Recognition of an OsmC-like protein by a nanobody

The site on this OsmC-like protein from Bacillales posed a problem of shape and polarity. It was mostly helical, with alanines and a glycine lying among larger nonpolar, polar and charged residues. Such small residues offer little side chain to grip, and a partner that covers polar groups must compensate for the water it displaces.

Target sequence: MAHLKTVWNGSTKGNGTITGDKMDTPIAIPTVSGGSGDGANPTDLLAASAASCYAMTLIALTAARNLPVIGLVMTTEAVNSKDKGLKIIHYPEVSLPESATEEEIKFVERAFNTADMGCHIGNLLKRADAEIKIEGKISLE

Starting nanobody sequence: QVQLQESGGGLVQPGGSLRLSCAASGTIDFFFAMGWYRQAPGKERELVASILNDNPADYAESVEGRFTISRDNVKNTLYLQMNSLKPEDTAMYYCRDIFTNSWGQGTQVTVSS

Here is the predicted structure of the unmutated complex.
């Protein structure tokens, strides 16, 4: 269960926070909308929620098959526009050892799409007409 | 801490059926990631089937079409329906919570004529 407290100080150029047991996030109105820009806006928070869910789903897929994943680095881009809605692109990069087998590499290649299908938060956003794309990459180390 | 208890194993003839159950206790958060694994004598433990969040069930090629994994969301119980059993399905079957890497004690399935 999530318990969050939102505090806002000042007017539109002010700043706020969202706090909970495991979260402490500054929030602000973006400068293009007349705010301070010194904090996350609602699109940032939606993208972060989608990114964390995707990353965790991808890691679980690899863990179920005991793949030798060294790590995951991912960037996420999100744009929310009036006429086109929310669009999210995840750029996951999975690191495998140089000794990884061709089967393991092919599994990770498929897992990029499988994780998108299984991401619960991503699926909620798609039901709300968001577009989500995955641009996956594998590095051998 | 997640605690797992398997049941439903036994001796069955080829072509027979069994249903395995895995009762999970403890708090399972918003991410559900559980699977059935098996280990035959002299072999490594292998994935049989898994359910991860909203994904379709994932099956090992050797059991696809014969086994069905399912979840009771109310009882927090994972099932494995095993049909058309073959001697090569003989193994100790384990339930696993993937995020905590927690395993049950296992339940033996023996398929013998």
């Amino acid at each position: 269960m999530a318990h969050l407290k939102t505090v806002w100080n000042g007017s539109t150029k002010g700043n706020g926070t969202i706090t909970g047991d495991k979260m402490d996030t500054p929030i602000a109105i973006p400068t293009v909308s007349g705010g301070s820009g010194d904090g996350a806006n609602p699109t940032d928070l939606l993208a972060a929620s989608a990114a964390s869910c995707y990353a965790m789903t991808l890691i679980a897929l690899t863990a179920a098959r005991n793949l030798p994943v060294i790590g995951l680095v991912m960037t996420t881009e999100a744009v929310n526009s009036k006429d086109k809605g929310l669009k999210i692109i995840h750029y996951p990069e999975v690191s495998l050892p140089e000794s990884a087998t061709e089967e393991e590499i092919k599994f990770v290649e498929r897992a990029f799409n499988t994780a998108d299908m299984g991401c619960h938060i991503g699926n909620l956003l798609k039901r709300a007409d968001a577009e989500i794309k995955i641009e996956g990459k594998i590095s051998l180390e | 801490q997640v605690q797992l208890q398997e049941s439903g194993g036994g001796l069955v003839q080829p072509g027979g059926s069994l249903r395995l159950s895995c009762a999970a206790s403890g708090t399972i958060d918003f991410f559900f990631a559980m699977g059935w694994y098996r280990q035959a004598p002299g072999k490594e433990r292998e994935l049989v089937a898994s359910i991860l969040n909203d994904n379709p069930a994932d099956y090992a090629e050797s059991v696809e079409g014969r086994f069905t994994i399912s979840r009771d969301n109310v009882k927090n119980t994972l099932y494995l329906q095993m049909n058309s059993l073959k001697p090569e399905d003989t193994a100790m079957y384990y339930c696993r919570d993937i995020f905590t890497n927690s395993w049950g004690q296992g339940t033996q399935v023996t398929v013998s004529s």

All structures were computed, and so was every verdict on whether a mutation strengthened, weakened or preserved binding. Residues are numbered sequentially along each chain, without an antibody numbering scheme. Each candidate was made from, and compared with, the best design so far, called the parent. Mutations always refer to the nanobody.

The first candidate carried P56I in CDR2, and predicted affinity increased. Proline had only grazed target M117, whereas isoleucine lay against both M117 and G118. The added nonpolar contact apparently outweighed the loss of hydrogen bonds from binder D54 and N55 to the target backbone. This candidate became the parent.

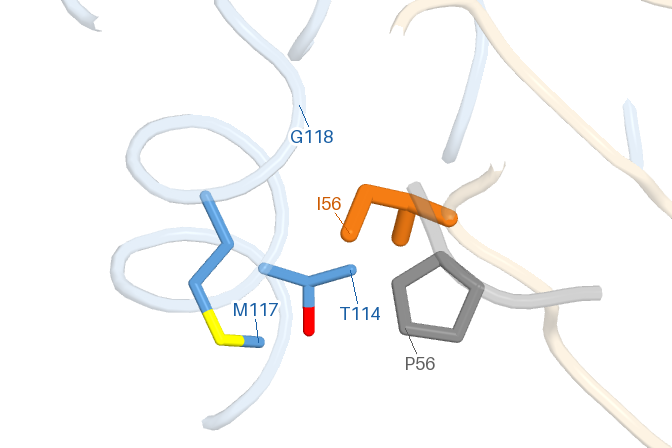
P56I beside target T114, M117 and G118, with the old side chain gray, the new one orange and target residues blue. In every panel, a dashed line is a polar contact in that particular model; only those that persist from model to model count as bonds in the text.

With L52W and Y59Q in CDR2 and R96L in CDR3, predicted affinity fell sharply. In the parent, binder L52 had touched target L61, the backbone of Y59 had hydrogen-bonded to target R65, and R96 had bonded to the backbone of target A63. The candidate could not be placed reliably on the target, leaving the responsible mutation unclear.

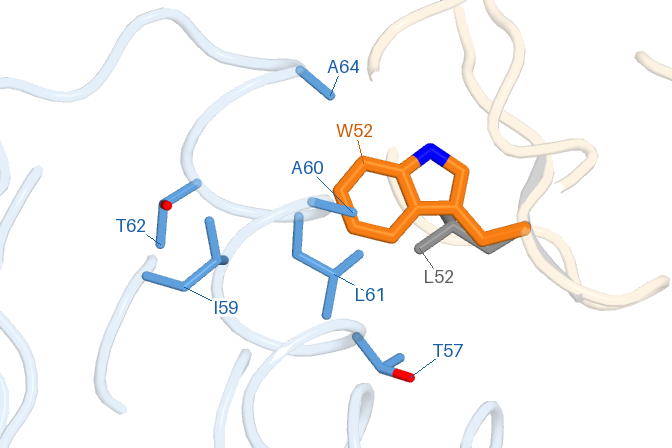
L52W laid onto the parent's pose, near target T57, A60, L61 and A64.

F30L in CDR1, I56Y and F99W in CDR3 were together predicted to weaken binding. Tryptophan added target M56 to the contact with A60, and tyrosine exchanged target G118 for T114. Leucine, however, lost the phenylalanine's hold on target H120 and I121, and binder N53 lost a hydrogen bond to the G118 backbone. These losses may have outweighed the gains.

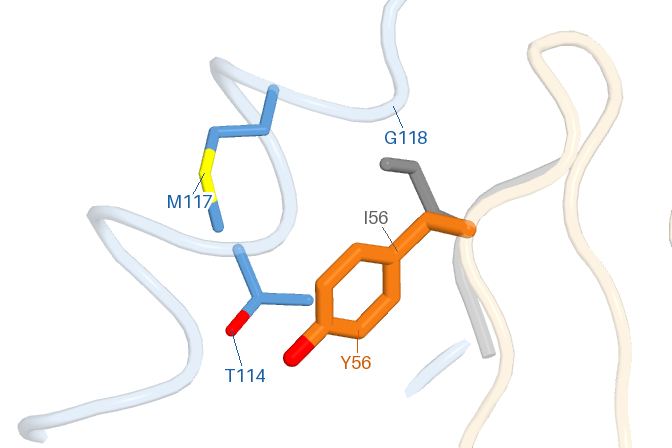
I56Y with target T114, M117 and G118.

R96F alone produced a large decrease in predicted affinity. No credible binding arrangement emerged once the arginine bonded to the backbone of target A63 was gone. Phenylalanine has no side-chain donor for a carbonyl oxygen, which suggested that this bond helped anchor the nanobody and that R96L could have sufficed for the earlier loss.

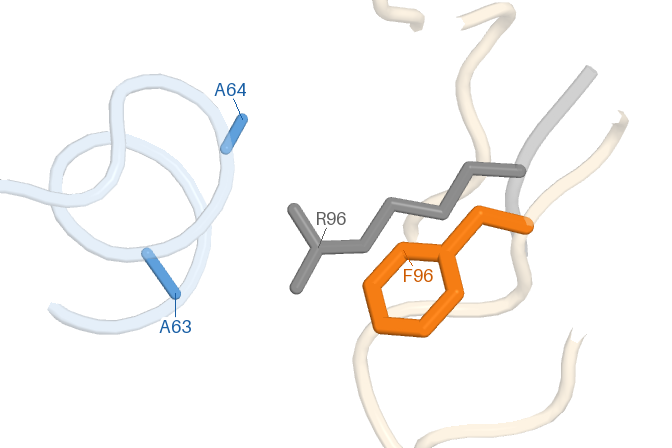
R96F near target A63 and A64.

Predicted affinity rose when F30I, L52I and the CDR3 mutation I98V were combined. Binder I30 gave up target I121 but kept H120 and formed a backbone hydrogen bond to it. I52 reached target A60 as well as L61, and V98 still covered target A63 and A64. Nearby, binder N55, I56 and D58 gained contact with target G118, T114 and F107, respectively, while D54 lost its bonds to H120 and N123. Compact, beta-branched side chains seemed to seat well against the helices, though none could be credited separately. All three mutations were carried forward.

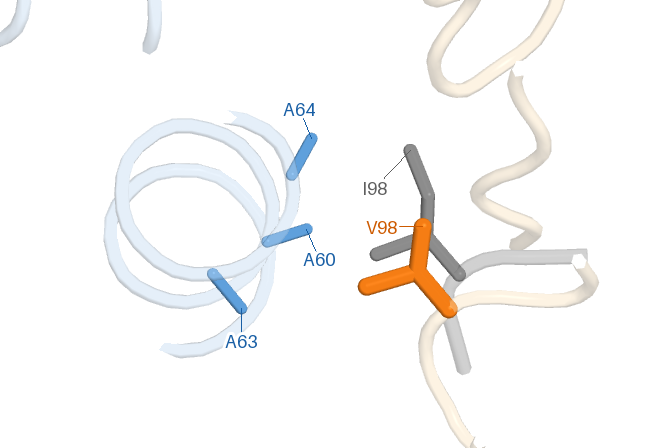
I98V beside target A60, A63 and A64.

The next candidate combined A33S in CDR1 with I52V and F99L, and predicted affinity decreased. Serine, like alanine, merely brushed the target. Valine, a carbon shorter than isoleucine, lost target A60, and L99 scarcely reached that same residue. Poorer coverage of this alanine was a plausible cause, along with lost contacts at binder N55 and D58.

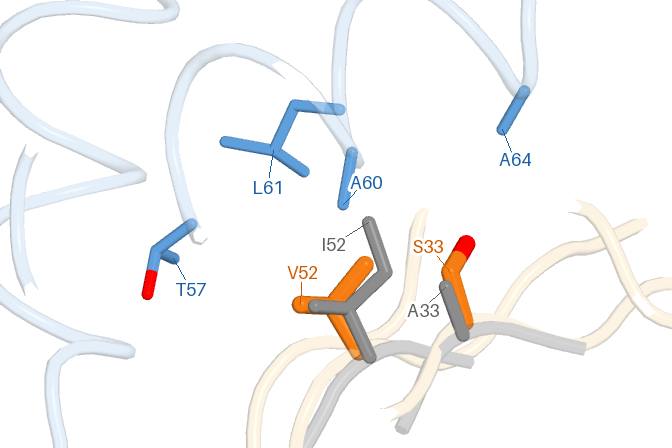
I52V and A33S near target T57, A60, L61 and A64.

F31W in CDR1, N55Q in CDR2 and V98K were predicted to weaken binding greatly. The original residues had met target M56, G118 and the A63/A64 pair, respectively, but the new complex was too uncertain to interpret. Burying a lysine charge against alanines could have been costly, as could the bulk of tryptophan.

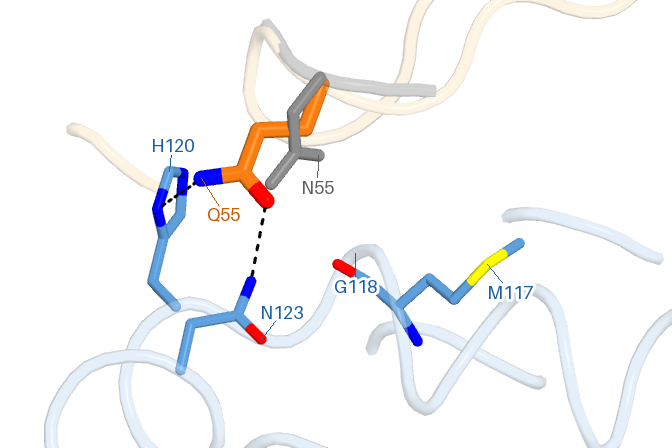
N55Q with target M117, G118, H120 and N123.

F31I, N55R and V98I left predicted affinity about the same, and the parent was retained. Binder I31 touched target C53 and M56 only lightly, where phenylalanine had rested on M56, and I98 preserved the alanine contacts. Arginine still covered target G118 but brought its positive charge near target R127. Small gains and penalties may have cancelled.

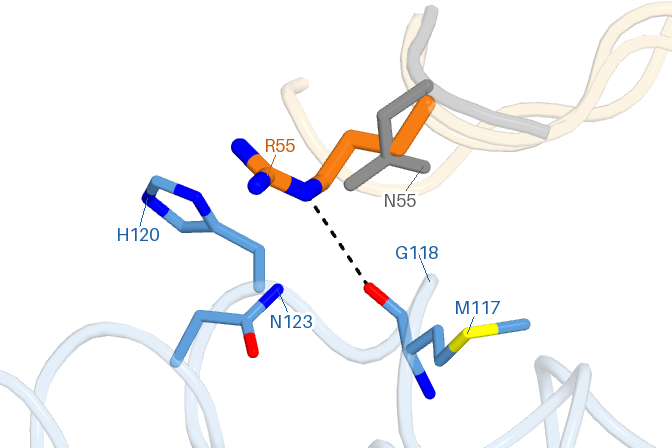
N55R with target M117, G118, H120 and N123.

Predicted affinity fell with the single mutation I56S. Serine replaced nonpolar contact with target T114 and G118 by a hydrogen bond to the T114 backbone, and contacts made by binder N55, D58 and R96 also disappeared. The new bond appeared a poor substitute for a side chain that filled the space.

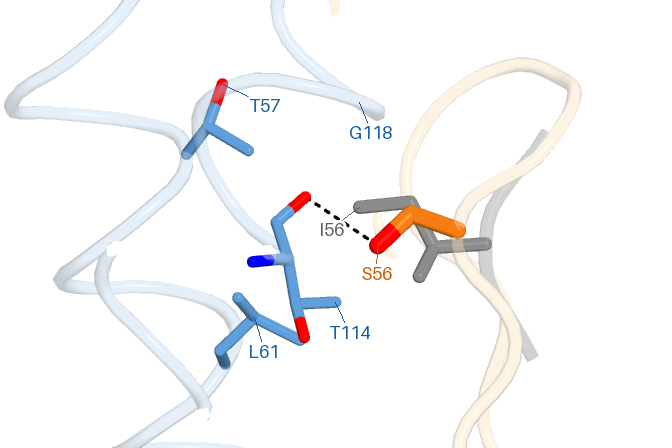
I56S among target T57, L61, T114 and G118.

Y59F made no appreciable difference to predicted affinity and was not adopted. This binder residue bonded to target R65 through its backbone both before and after, so the tyrosine hydroxyl seemed dispensable.

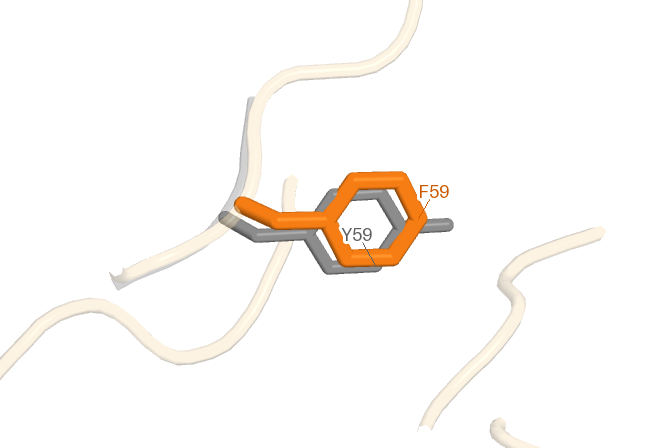
Y59F, with no target residue close enough to be drawn.

The combination of I30P, N53Y in CDR2 and N55L decreased predicted affinity. Binder N53 had hydrogen-bonded to target T57, to the G118 backbone and, through its own backbone, to H120. Tyrosine merely leaned on T57. Proline, which lacks a backbone NH, lost the hold of I30 on target H120. Leucine at 55 added contact with H120, but any benefit was apparently outweighed.

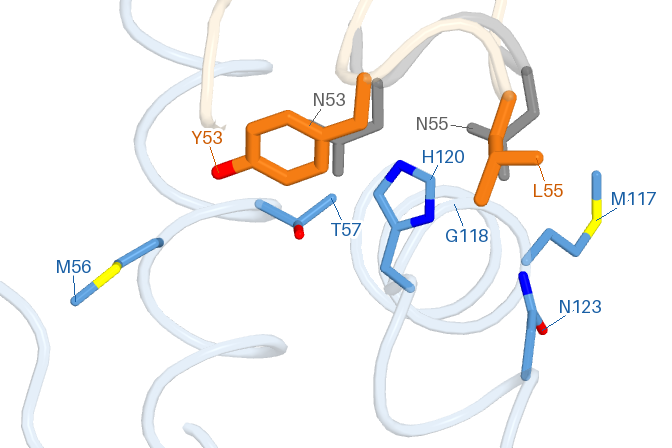
N53Y and N55L near target T57, M117, G118 and H120.

A steep fall in predicted affinity followed N53K, R96K and V98L. The model no longer settled on a dependable complex. Lysine kept the charge at 96 but lacked arginine's flat array of donors, and at 53 it could not both donate and accept hydrogen bonds as the amide could. Either might have mattered, as might the changed branching opposite target A63 and A64.

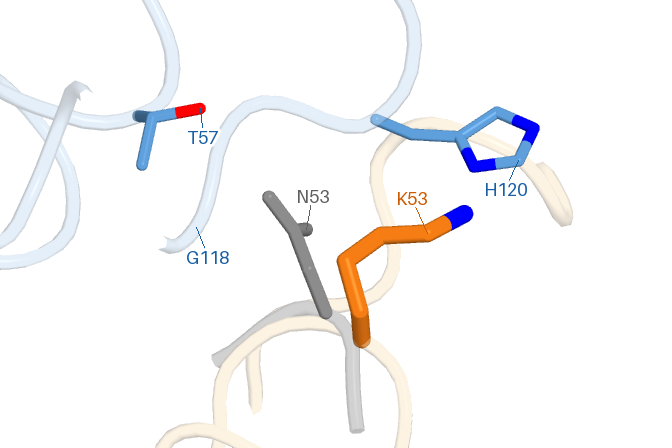
N53K near target T57, G118 and H120.

F31K, I52P and the CDR2 mutation D58S also lowered predicted affinity greatly, with no trustworthy placement on the target. They removed side chains that had met target M56, A60 and L61, together with the salt bridge from binder D58 to target R65. Their separate costs could not be distinguished.

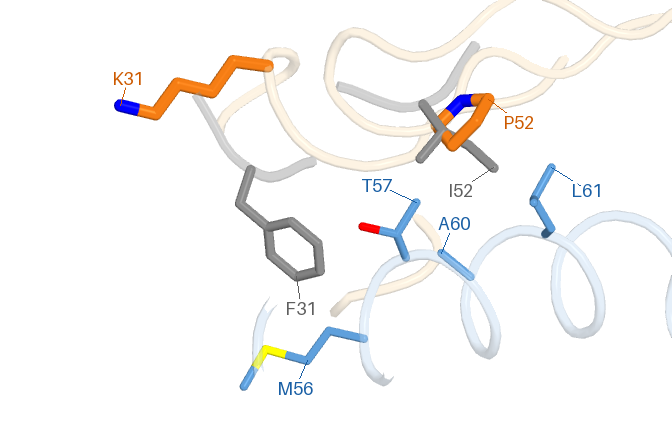
I52P and F31K laid onto the parent's pose, near target M56, T57, A60 and L61.

With F31I, N55I and F99L, predicted affinity rose markedly. Binder I31 now lay firmly against target C53 as well as M56, I55 extended from target G118 to H120, and L99 maintained contact with target A60. Binder I30 also gained target I121. F31I and F99L had each appeared earlier without an overall gain, which pointed to N55I or to the combination, probably through more continuous nonpolar coverage. This candidate became the parent.

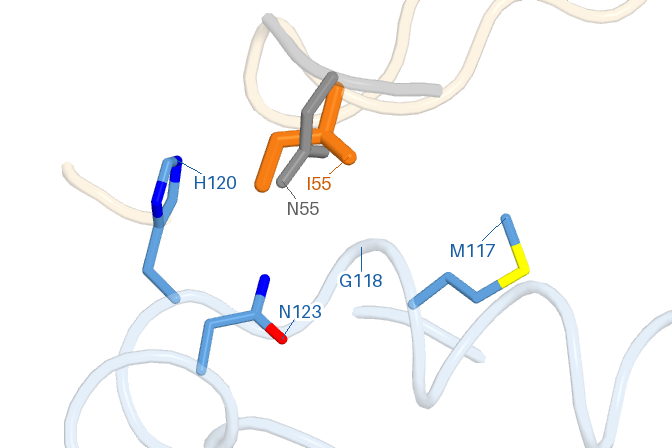
N55I with target M117, G118, H120 and N123.

S50A, N53L and D58N, all in CDR2, were predicted to weaken binding severely. Binder S50 had only skimmed target A64, so the other mutations were likelier causes of the uncertain complex that resulted. Leucine could not reproduce the side-chain hydrogen bonds of N53, and neutral asparagine could not form a salt bridge with target R65.

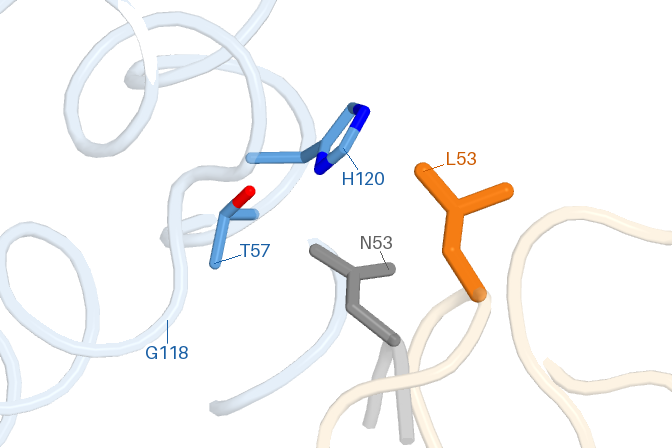
N53L near target T57, G118 and H120.

Predicted affinity decreased sharply with I30Q, N53S and I56Q. Neither glutamine kept a stable contact, leaving behind target H120 and I121 at one end and T114 and G118 at the other. Serine bonded to the backbone of target G118 and H120 but lost T57. The nanobody shifted, and new contacts, including binder D29 with target M1, evidently did not compensate.

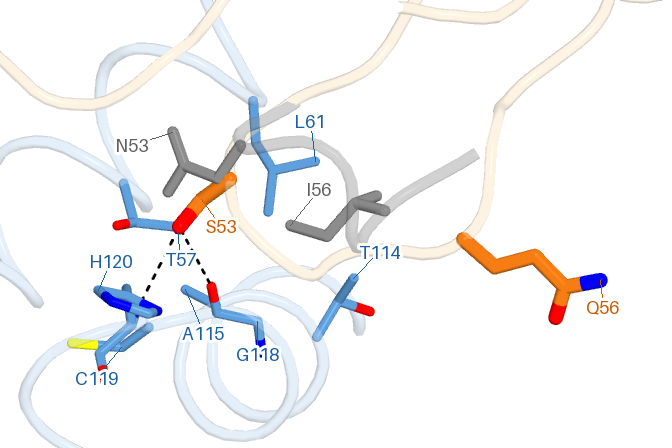
N53S and I56Q near target T57, T114, G118 and H120.

I52L, Y59H and V98I brought a large fall in predicted affinity. Leucine traded target A60 for T57, histidine lost the backbone bond to target R65, and I98 kept the alanine contacts. Binder N53 also lost its bonds to target T57 and H120. Modest changes of shape may thus have disturbed the neighboring polar network.

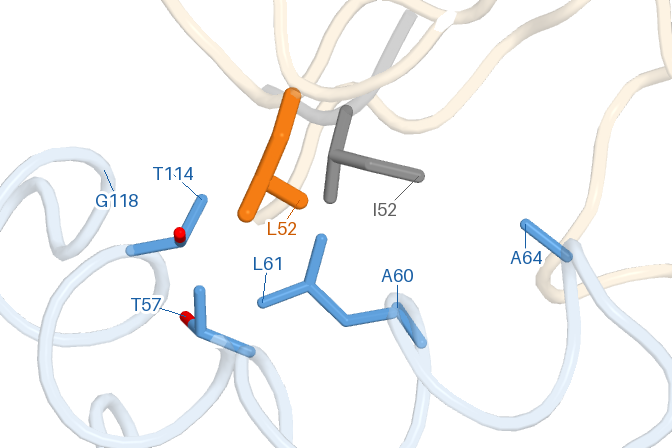
I52L among target T57, A60, L61 and A64.

I56M on its own was predicted to weaken binding substantially. Methionine made no lasting contact where isoleucine had covered target T114 and G118, and binder I30 and I31 lost contacts too. Hydrophobicity alone was apparently insufficient, since a flexible, unbranched chain did not replace a compact, branched one.

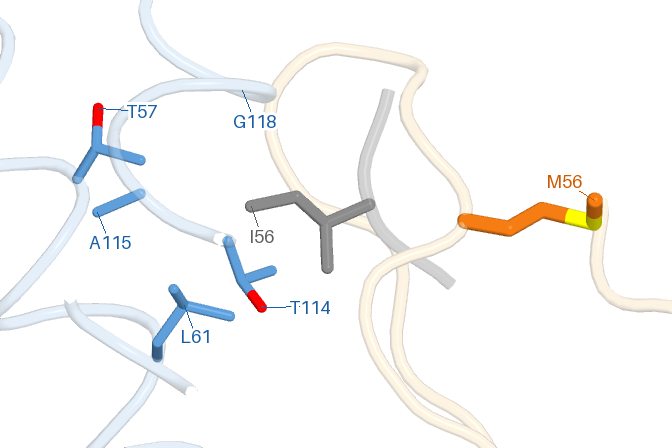
I56M among target T57, L61, T114 and G118.

The best design overall was the one formed by adding F31I, N55I and F99L to the earlier P56I, F30I, L52I and I98V. Its predicted affinity was far higher than that of the starting nanobody, and its interface was modelled with confidence.

Final nanobody sequence: QVQLQESGGGLVQPGGSLRLSCAASGTIDIIFAMGWYRQAPGKERELVASIINDIIADYAESVEGRFTISRDNVKNTLYLQMNSLKPEDTAMYYCRDVLTNSWGQGTQVTVSS

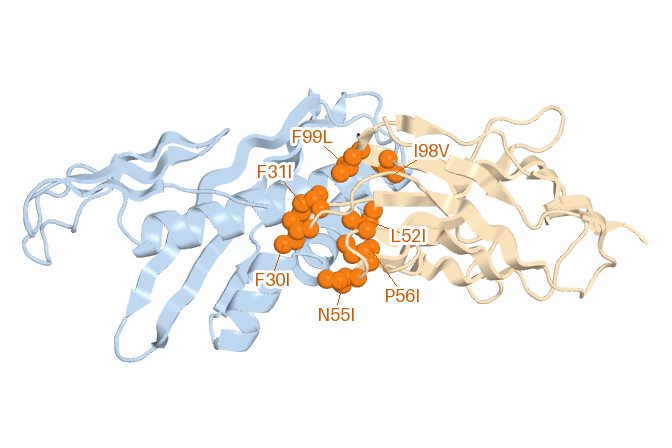
The final complex, with the target pale blue, the nanobody pale orange and side chains that differ from the start as orange spheres.

The predictions favored branched aliphatic side chains across this site: binder I30 against target H120 and I121, I31 against C53 and M56, I52 against A60 and L61, I55 against G118 and H120, I56 against T114 and G118, V98 against A63 and A64, and L99 against A60. Only I56 was supported by single mutations.

They also favored keeping the polar anchors: binder R96 bonded to target N66 and the A63 backbone, N53 bonded to target T57, G118 and H120, and D58 paired with target R65, although the last two were changed only alongside other residues. Binder Y37, L47 and the backbone of Y59 completed the contacts around target A64 and R65. The changes to avoid, on these predictions, were removal of those anchors, polar or flexible replacements at 56 and, less certainly, tryptophan, proline or lysine at the nonpolar contact positions.